# A nanobody against RNA polymerase subunit sigma-70 from Flavobacteriaceae

Target sequence: MKNKDKEIDTKLILDYQSGKSSAFIVLVKRWHVGFCKLACFYVKDRDVAKDIAQESWTIIYNKLEDLKDPMKFKSWAISIVTRRAIDFLRAQEREQKRKIEYQALVSNNQDETEGDREEIKRILLQEIQKLSSDHQQVLQLFYVESYSLKEIGNTLGISVGTTKSRLFHAREQLKKVILKYRKNGRI

Starting nanobody, numbered sequentially along the chain: QVQLVESGGGVVQPGRSLRLSCAASGSIILIFSMGWYRQAPGKQRELVASIVALDDETNYADSVKGRFTISRDNSKNTMYLQMNSLKPEDTAVYYCYAKALSGGGGGGARAETYWGQGTQVTVSS

Modelled complex:
Amino acid sequence: MKNKDKEIDTKLILDYQSGKSSAFIVLVKRWHVGFCKLACFYVKDRDVAKDIAQESWTIIYNKLEDLKDPMKFKSWAISIVTRRAIDFLRAQEREQKRKIEYQALVSNNQDETEGDREEIKRILLQEIQKLSSDHQQVLQLFYVESYSLKEIGNTLGISVGTTKSRLFHAREQLKKVILKYRKNGRI
Amino acid sequence: QVQLVESGGGVVQPGRSLRLSCAASGSIILIFSMGWYRQAPGKQRELVASIVALDDETNYADSVKGRFTISRDNSKNTMYLQMNSLKPEDTAVYYCYAKALSGGGGGGARAETYWGQGTQVTVSS
């Protein structure tokens, strides 16, 4: 029944492009569960998969007027969902590498005394206090409380994407402090 | 813009019930999910309950399971939280939220989380 799906999707897209905005919601209801399952195949997490599907629908909505051949909707939309899922996996891999590097950077003190380790910890805690409340919260939950990105998002009422962005910016600021400390010795 | 209007808060005795409502309005293209957070004084905001608009899947904090029920009126973009067997520890400001795709005028549609202003629930003898 794939040809029937193409006909239905084509009619919905043409109706939408002609100004019948309600056609978009019908299109979403037809495909949303399938897109969640597709995303979940990649990310293995139902909640993340739902976030990916939501991001994909935003992209689809904003680009739907530019879809020249409505018959290609399925393959076009699947490529968007797949791309978002793969991008999430690649970002997650980079985040895990950065977490390991941060932990190694903070713990890489075989040439340092116990007093030097406490001094670095104290300097980092002081610099964390200078960060915005949003950045402090994500650093505390991620590194101190060992929350996952999903748990942080649920706790703070923000998306996984927002969580990643806040962690990235907070980490970059702290990375500058650590590099300055190592360059100048002790701060 | 999307506006969320909460109602139904108040002061009640322990063991009683309240029903909160949250009505969404404005330039809404699609609601992905709605739910409730609460914040007691000096504490972080915590998720109470959520509902996925497209399939009505619900999620509850452990502290409210079996006592609270979230639901939606599909025809009105309105969400409800039925709070039964209220306890003093349920005292908080309750915020509704919605994750929605909105806009689409000249500036393109955006998916954002919208928050209500909050409604106070006080459970005291």
């Amino acid at each position: 029944m794939k040809n029937k799906d193409k006909e239905i999707d084509t009619k919905l897209i043409l109706d939408y492009q002609s100004g019948k905005s309600s056609a978009f919601i019908v299109l979403v209801k037809r495909w949303h569960v399938g897109f969640c399952k597709l995303a979940c195949f990649y990310v293995k997490d139902r909640d993340v998969a739902k976030d990916i599907a939501q991001e994909s629908w935003t992209i689809i909505y904003n680009k739907l007027e530019d879809l020249k051949d409505p018959m290609k909707f399925k393959s076009w939309a699947i490529s968007i969902v797949t791309r978002r899922a793969i991008d999430f996996l690649r970002a997650q891999e980079r985040e895990q590498k950065r977490k390991i590097e941060y932990q190694a950077l903070v713990s890489n003190n075989q040439d340092e005394t116990e007093g030097d380790r406490e001094e670095i910890k104290r300097i980092l805690l002081q610099e964390i206090q200078k960060l915005s409340s949003d950045h402090q919260q994500v650093l505390q939950l991620f590194y101190v409380e060992s929350y996952s990105l999903k748990e942080i998002g649920n706790t703070l009422g923000i998306s996984v994407g927002t969580t990643k962005s806040r962690l990235f910016h907070a980490r970059e600021q702290l990375k500058k402090v650590i590099l300055k400390y190592r360059k100048n010795g002790r701060i | 813009q999307v506006q969320l209007v909460e109602s139904g808060g108040g002061v009640v005795q322990p063991g009683r019930s309240l029903r909160l409502s949250c009505a969404a309005s404005g330039s809404i293209i699609l609601i992905f999910s709605m739910g409730w957070y609460r914040q007691a004084p000096g504490k972080q905001r915590e998720l109470v309950a959520s509902i996925v608009a497209l399939d009505d899947e619900t999620n509850y904090a452990d502290s409210v399971k079996g006592r609270f029920t979230i639901s939606r009126d599909n025809s009105k973009n309105t969400m409800y939280l039925q709070m039964n067997s209220l306890k003093p520890e349920d005292t908080a400001v309750y915020y509704c939220y919605a994750k929605a795709l909105s806009g689409g005028g000249g500036g393109g549609a955006r998916a954002e989380t919208y928050w209500g202003q909050g409604t106070q629930v006080t459970v005291s003898s």

All structures and binding effects described here are predicted by computation, not measured in a laboratory.

## CDR1 and CDR2 against the target's helices

What does L30V/A53V/A109G do to the starting design, our first parent? Predicted binding stays about the same, so the parent is kept. In CDR1, Val30 holds the contact Leu30 makes with target Val28 and also touches target Phe24. CDR2 position 53 has no steady partner either way. In CDR3, Gly109 gives up alanine's packing on target Tyr61 but retains the backbone hydrogen bond to target Asn62, which needs no side chain.

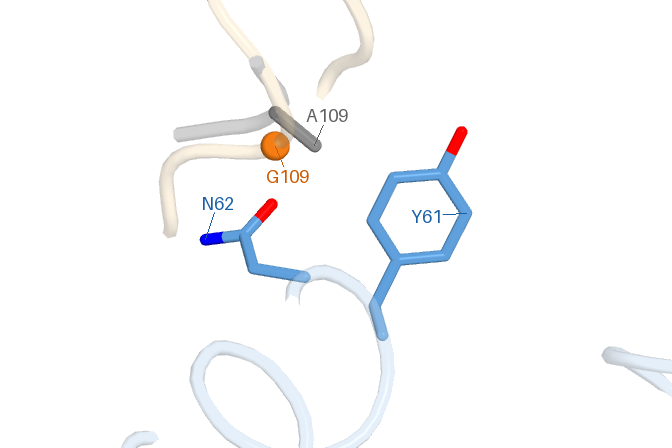
A109G beside target Tyr61 and Asn62, with the old side chain in gray, the new one in orange and target residues in blue. Here and below, any dashes link polar atoms that lie close in one sampled model; the text counts only contacts that most of the models share.

How does the single CDR1 mutation I29L fare? Predicted binding is much weaker, and the variant is dropped. The binder's Ile29 packs against target Phe24 and Tyr61, whereas leucine reaches only Tyr61. The two side chains are equally large and similarly hydrophobic, so shape is the likely cause: isoleucine branches next to the backbone, leucine one carbon farther out.

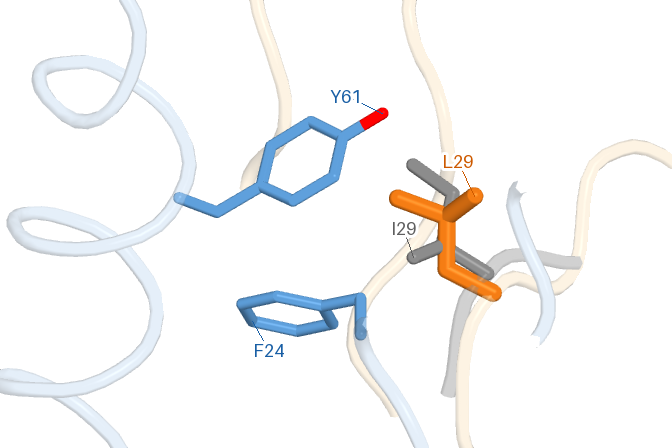
I29L with target Phe24 and Tyr61.

What happens with I29T/F32L/L54F? The modelled interface deteriorates sharply, and the variant cannot be placed reliably on the target. In the parent, Ile29 lies against target Phe24 and Tyr61, Phe32 against target Gln54 and Trp57, and Leu54 against target Val28 and His32. Adding a polar group, removing a ring and introducing bulk may disturb this packing too much at once, but no individual mutation can be blamed.

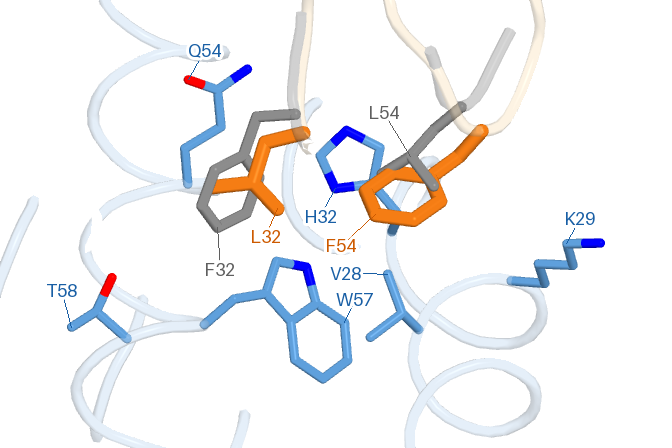
L54F and F32L among target Val28, Lys29, His32, Gln54, Trp57 and Thr58.

And V52T/L54G/G108L? This variant is predicted to bind more weakly and is set aside. Thr52, like the valine before it, only grazes target Lys50, while Leu108 adds packing on target Asn62. Gly54 has no side chain to cover target Val28 and His32, and the binder's Ile29 also loses target Phe24. The missing hydrophobic contacts probably outweigh the addition in CDR3.

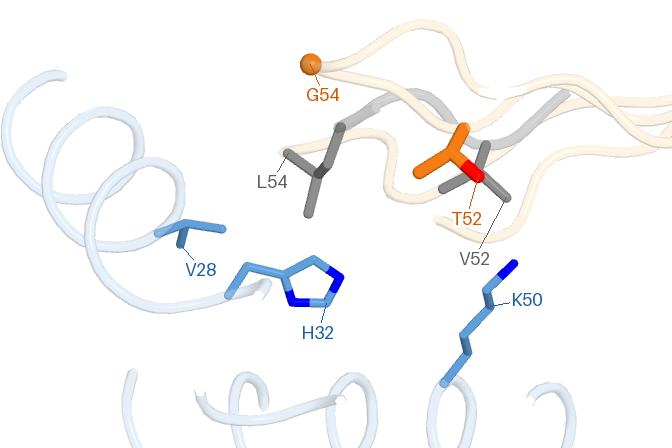
L54G and V52T near target Val28, His32 and Lys50.

## CDR3 and the polar contacts of CDR2

What is the effect of A111L in CDR3? The modelled interface improves, and this variant becomes the parent. Ala111 touches only target Thr58, but leucine extends along the helix to target Gln54 and Glu55 as well. Its larger nonpolar surface probably suits the carbon portions of these polar side chains. Elsewhere, the binder's Lys99 now packs against and hydrogen-bonds to target Gln54, and its Leu54 reaches target Lys29.

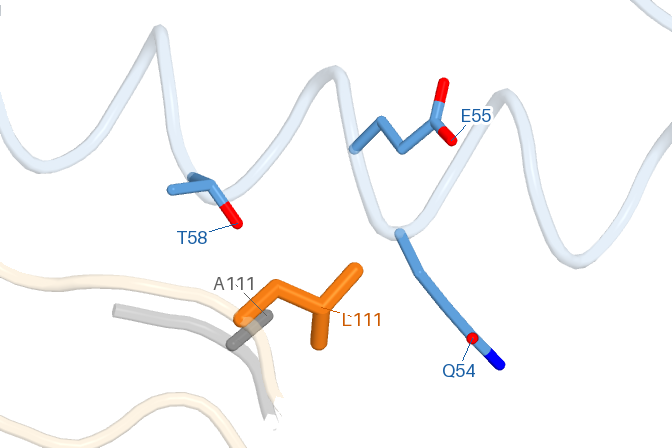
A111L alongside target Gln54, Glu55 and Thr58.

Where does D55E/A109G take this parent? Predicted binding is stronger, and both mutations are carried forward. The binder's Asp55 in CDR2 has no steady contact, whereas glutamate, one carbon longer, hydrogen-bonds to target His32 and packs on target Lys50. Gly109 again sheds target Tyr61 while keeping its backbone bond to target Asn62, and the binder's Leu54 slips off target Lys29. The glutamate's reach is the likelier source of the gain, although it is not tested alone.

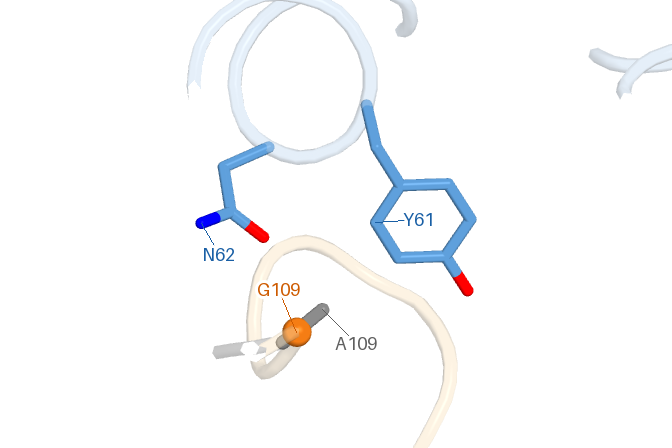
A109G next to target Tyr61 and Asn62.

How does I29V/V52A/G103R compare? The modelled interface improves, making this variant the new parent. The binder's Val29 keeps both target Phe24 and Tyr61, perhaps because it shares isoleucine's branch near the backbone. Ala52 gives up only a marginal touch on target Lys50. In CDR3, Arg103 hydrogen-bonds to target Tyr61 where glycine had no steady contact, and the binder's Glu55 adds packing on target His32. The credit belongs to the mutations as a group.

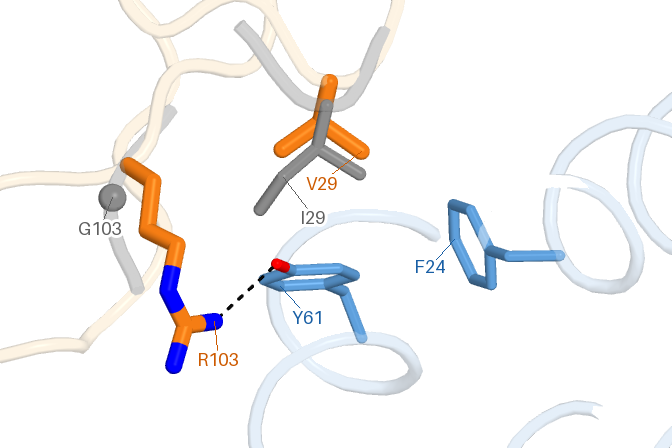
I29V and G103R with target Phe24 and Tyr61.

What follows from E57L/G109P? Weaker binding is predicted, so the parent stays. The binder's Glu57 in CDR2 forms salt bridges with target Arg46 and Lys50, and uncharged leucine finds no steady partner there. Pro109 packs on target Tyr61 and Asn62 but loses the backbone hydrogen bond, possibly because proline has no amide hydrogen and restricts the loop. The binder also loses Arg103's bond to target Tyr61 and Glu55's packing on target His32. Either mutation could be responsible.

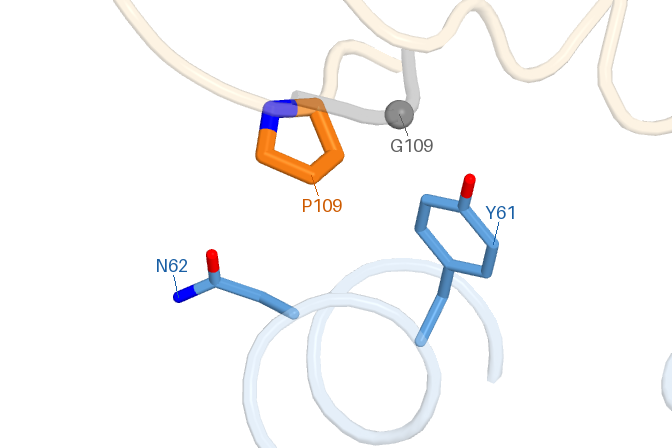
G109P beside target Tyr61 and Asn62.

What about R103Y/G108D/R110L, all in CDR3? Predicted binding is far weaker, with no dependable placement of the nanobody, and the variant is discarded. The parent's Arg103 hydrogen-bonds to target Tyr61, while Gly108 and Arg110 merely brush target Asn62 and Thr58, respectively. These modest contacts hardly explain so large a change. Removing positive charges, adding a negative one and replacing a flexible glycine may alter the loop as a whole.

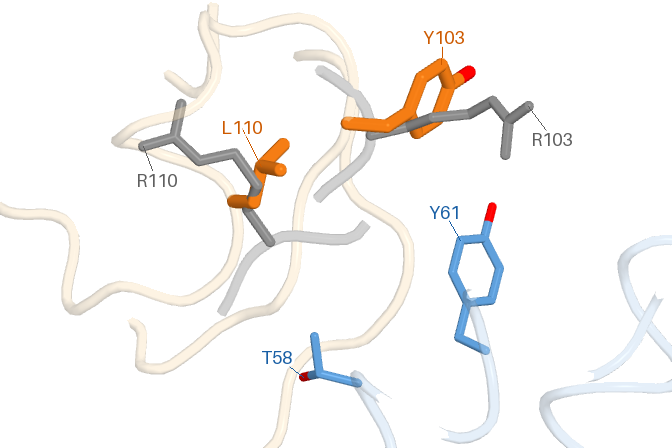
R103Y and R110L near target Thr58 and Tyr61, with the variant overlaid on the parent's pose.

How does the complex respond to L54H/L101G/L111R? The modelled interface deteriorates severely and no convincing arrangement emerges, so the parent stands. In that parent, Leu54 covers target Val28, Lys29 and His32, Leu101 in CDR3 covers target Phe24, Thr58 and Tyr61, and Leu111 covers target Gln54, Glu55 and Thr58. Replacing them with a polar ring, no side chain and a charge probably strips away too much hydrophobic packing.

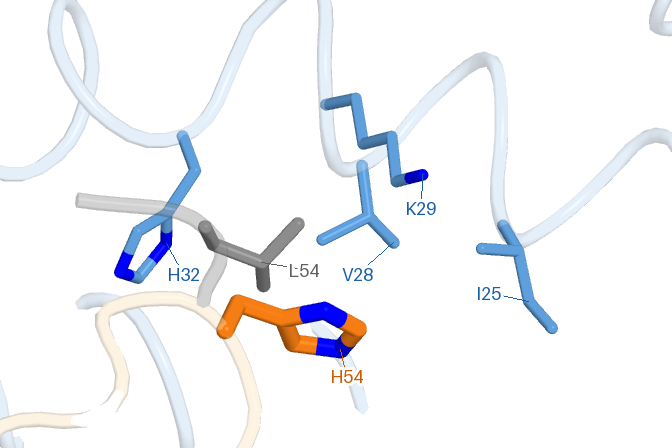
L54H among target Ile25, Val28, Lys29 and His32.

What does E57Y/K99Y/R110Q do? Predicted binding is weaker, and the mutations are not kept. The binder's Tyr57 only skims target Lys50, without glutamate's salt bridges. The parent's Lys99 in CDR3 pairs with target Asp51 and hydrogen-bonds to target Gln54; tyrosine offers just packing, on target Gln54 and Lys150. Gln110 loses a faint touch on target Thr58, and the binder's Glu55 and Leu101 stop packing on target His32 and Phe24, respectively. Aromatic surface seems a poor substitute for complementary charge here.

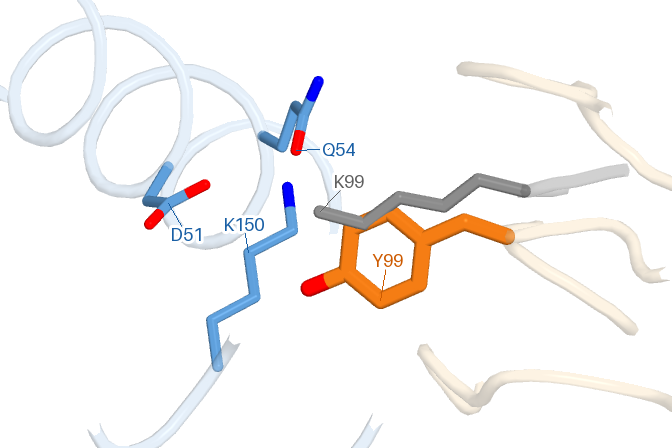
K99Y with target Asp51, Gln54 and Lys150.

## Around target Phe24, Val28 and Trp57

What comes of L54F/G108F? The modelled interface is essentially unchanged in quality, and the parent is retained. The binder's Phe54 covers target Val28, Lys29 and His32 just as leucine does, suggesting that either large hydrophobic side chain fits. Phe108 packs on target Asn62, which glycine only brushes, and the binder's Leu30 picks up target Phe24. These additions bring no clear net benefit.

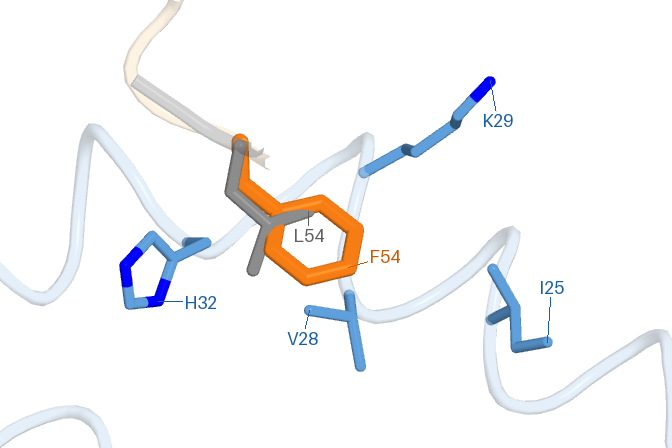
L54F near target Ile25, Val28, Lys29 and His32.

How does F32L behave on its own? Predicted binding weakens, so the binder keeps Phe32. This CDR1 ring packs on target Gln54 and Trp57, but the smaller leucine reaches only Gln54. The binder's Lys99 also stops packing on target Gln54, and its Leu101 loses target Phe24. The broad, flat phenyl ring probably both suits the tryptophan and helps position its neighbours.

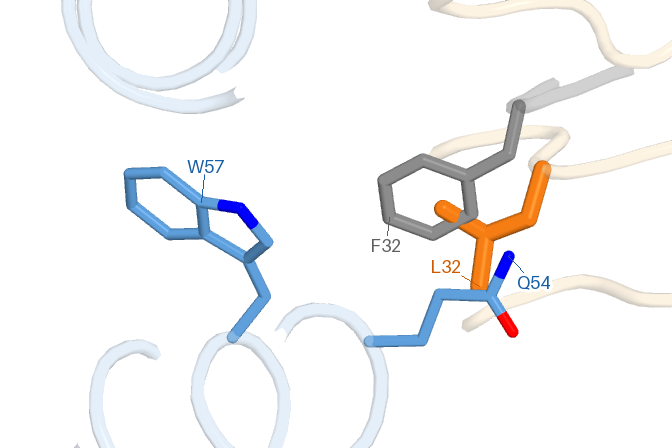
F32L beside target Gln54 and Trp57.

And F32H/L101V? The modelled interface deteriorates greatly, and the variant is dropped. The binder's His32 still meets target Gln54 and Trp57, though with a smaller, more polar ring. Val101 loses target Phe24 and Tyr61 and scarcely reaches target Thr58. Shortening this CDR3 side chain is the more visible explanation, but the histidine may contribute too.

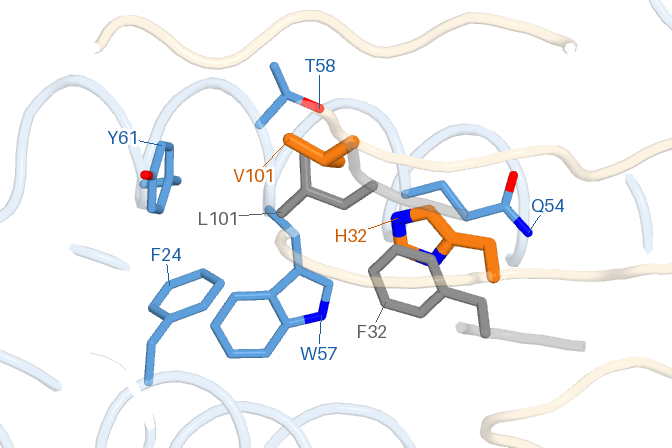
F32H and L101V with target Phe24, Gln54, Trp57, Thr58 and Tyr61.

What does L30W change? Predicted binding is about level with the parent, which stays in place. The binder's Leu30 touches target Val28, and tryptophan spreads onto target Ile25 and Lys29 as well. Meanwhile, the binder's Glu55 loses its packing on target His32. Position 30 appears to have room for a large ring without profiting from it.

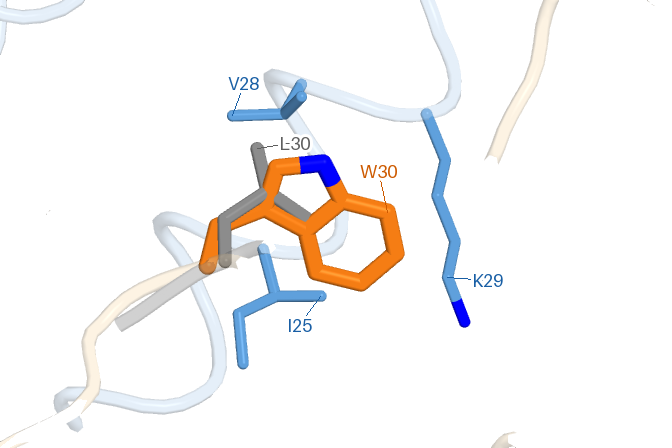
L30W against target Ile25, Val28 and Lys29.

How does L30Y/F32Y/L101F fare? Much weaker binding is predicted, and the parent is kept. The binder's Tyr30 trades target Val28 for Ile25, and its Leu54 also loses that valine. Tyr32 keeps target Gln54 and Trp57 and adds target His32, while Phe101 retains leucine's partners, target Phe24, Thr58 and Tyr61. The contacts do not fully explain the size of the drop. Crowding by the larger side chains, or poorly accommodated hydroxyl groups, may play a part.

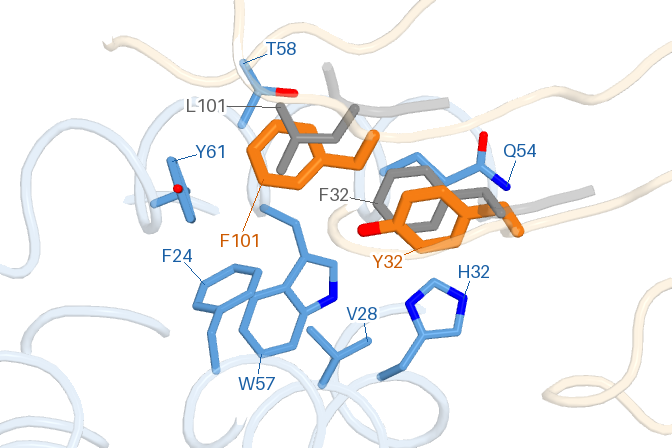
L101F and F32Y among target Phe24, Val28, His32, Gln54, Trp57, Thr58 and Tyr61.

What is the result of L54F/K99F/G108A? The modelled interface deteriorates, so the variant goes no further. The binder's Phe54 again preserves leucine's contacts, and Ala108 only grazes target Asn62. Target Phe24 gains the binder's Leu30 but loses its Leu101. Phe99 still packs on target Gln54, yet forfeits both the hydrogen bond to it and the salt bridge to target Asp51. Since L54F was tolerated alongside G108F, losing the lysine is the likeliest cause.

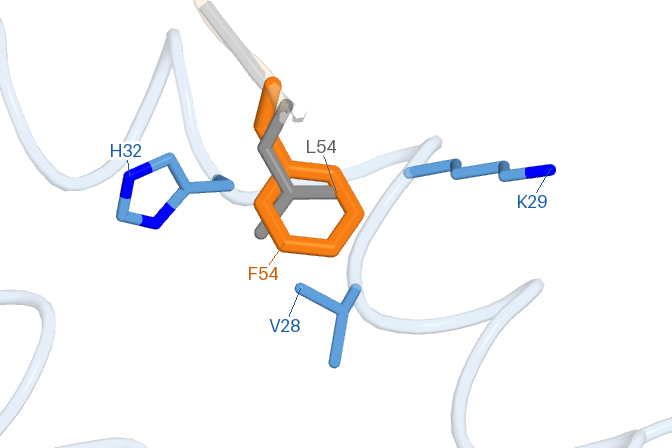
L54F with target Val28, Lys29 and His32.

What happens with E55Y/L101N? Predicted binding is far weaker, with no trustworthy model of the complex, and the variant is rejected. The parent's Glu55 hydrogen-bonds to target His32 and lies against it and target Lys50; tyrosine is bulkier and lacks the negative charge. Asparagine at binder position 101 puts a polar amide where leucine meets target Phe24, Thr58 and Tyr61. Both changes plausibly hurt, but their effects cannot be separated.

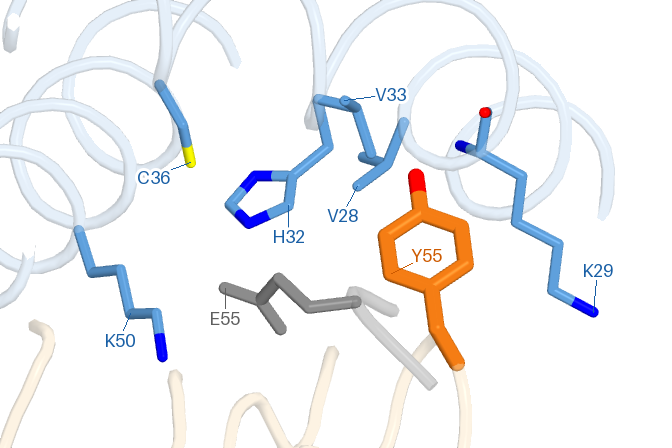
E55Y near target Val28, Lys29, His32, Val33, Cys36 and Lys50, with the variant overlaid on the parent's pose.

## The interface as a whole

The best design carries I29V/V52A/D55E/G103R/A109G/A111L. Its interface is modelled with confidence, and its predicted binding is much stronger than that of the starting nanobody.

Final sequence: QVQLVESGGGVVQPGRSLRLSCAASGSIVLIFSMGWYRQAPGKQRELVASIAALEDETNYADSVKGRFTISRDNSKNTMYLQMNSLKPEDTAVYYCYAKALSRGGGGGGRLETYWGQGTQVTVSS

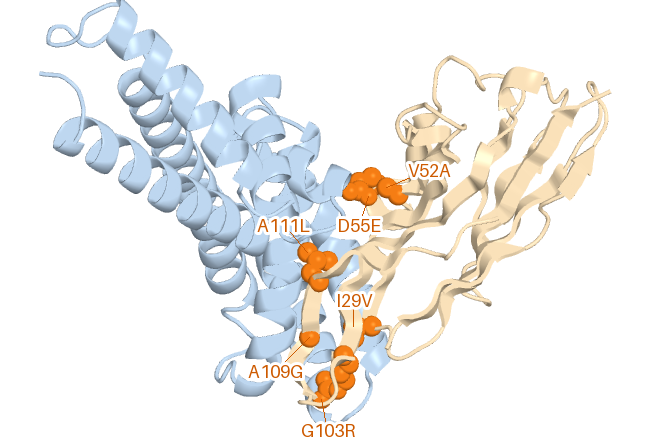
The final complex, with the target in pale blue, the binder in pale orange and side chains that differ from the start as orange spheres.

The predictions favor closely fitted hydrophobic side chains on this target's helices. Target Phe24 and Tyr61 suit valine or isoleucine at binder position 29, together with leucine at 101. Target Trp57 prefers phenylalanine at binder position 32, and the patch around target Val28 accepts leucine or phenylalanine at 54. Leucine at binder position 111, lying along target Gln54, Glu55 and Thr58, is the only mutation shown to help by itself.

Around this packing, the models favor complementary polar groups. The binder's Glu57 pairs with target Arg46 and Lys50, its Glu55 with target His32, and its Lys99 with target Asp51 and Gln54. Binder Arg103 hydrogen-bonds to target Tyr61, and the backbone of Gly109 to target Asn62.

The clearest things to avoid are leucine at binder positions 29 and 32. Evidence from combined mutations also argues against replacing Leu101, removing the side chain at 54, putting proline at 109, or exchanging the charges at 57 and 99 for hydrophobic bulk. Larger side chains at 30 and 108 can add contacts, but bring no clear gain in predicted binding.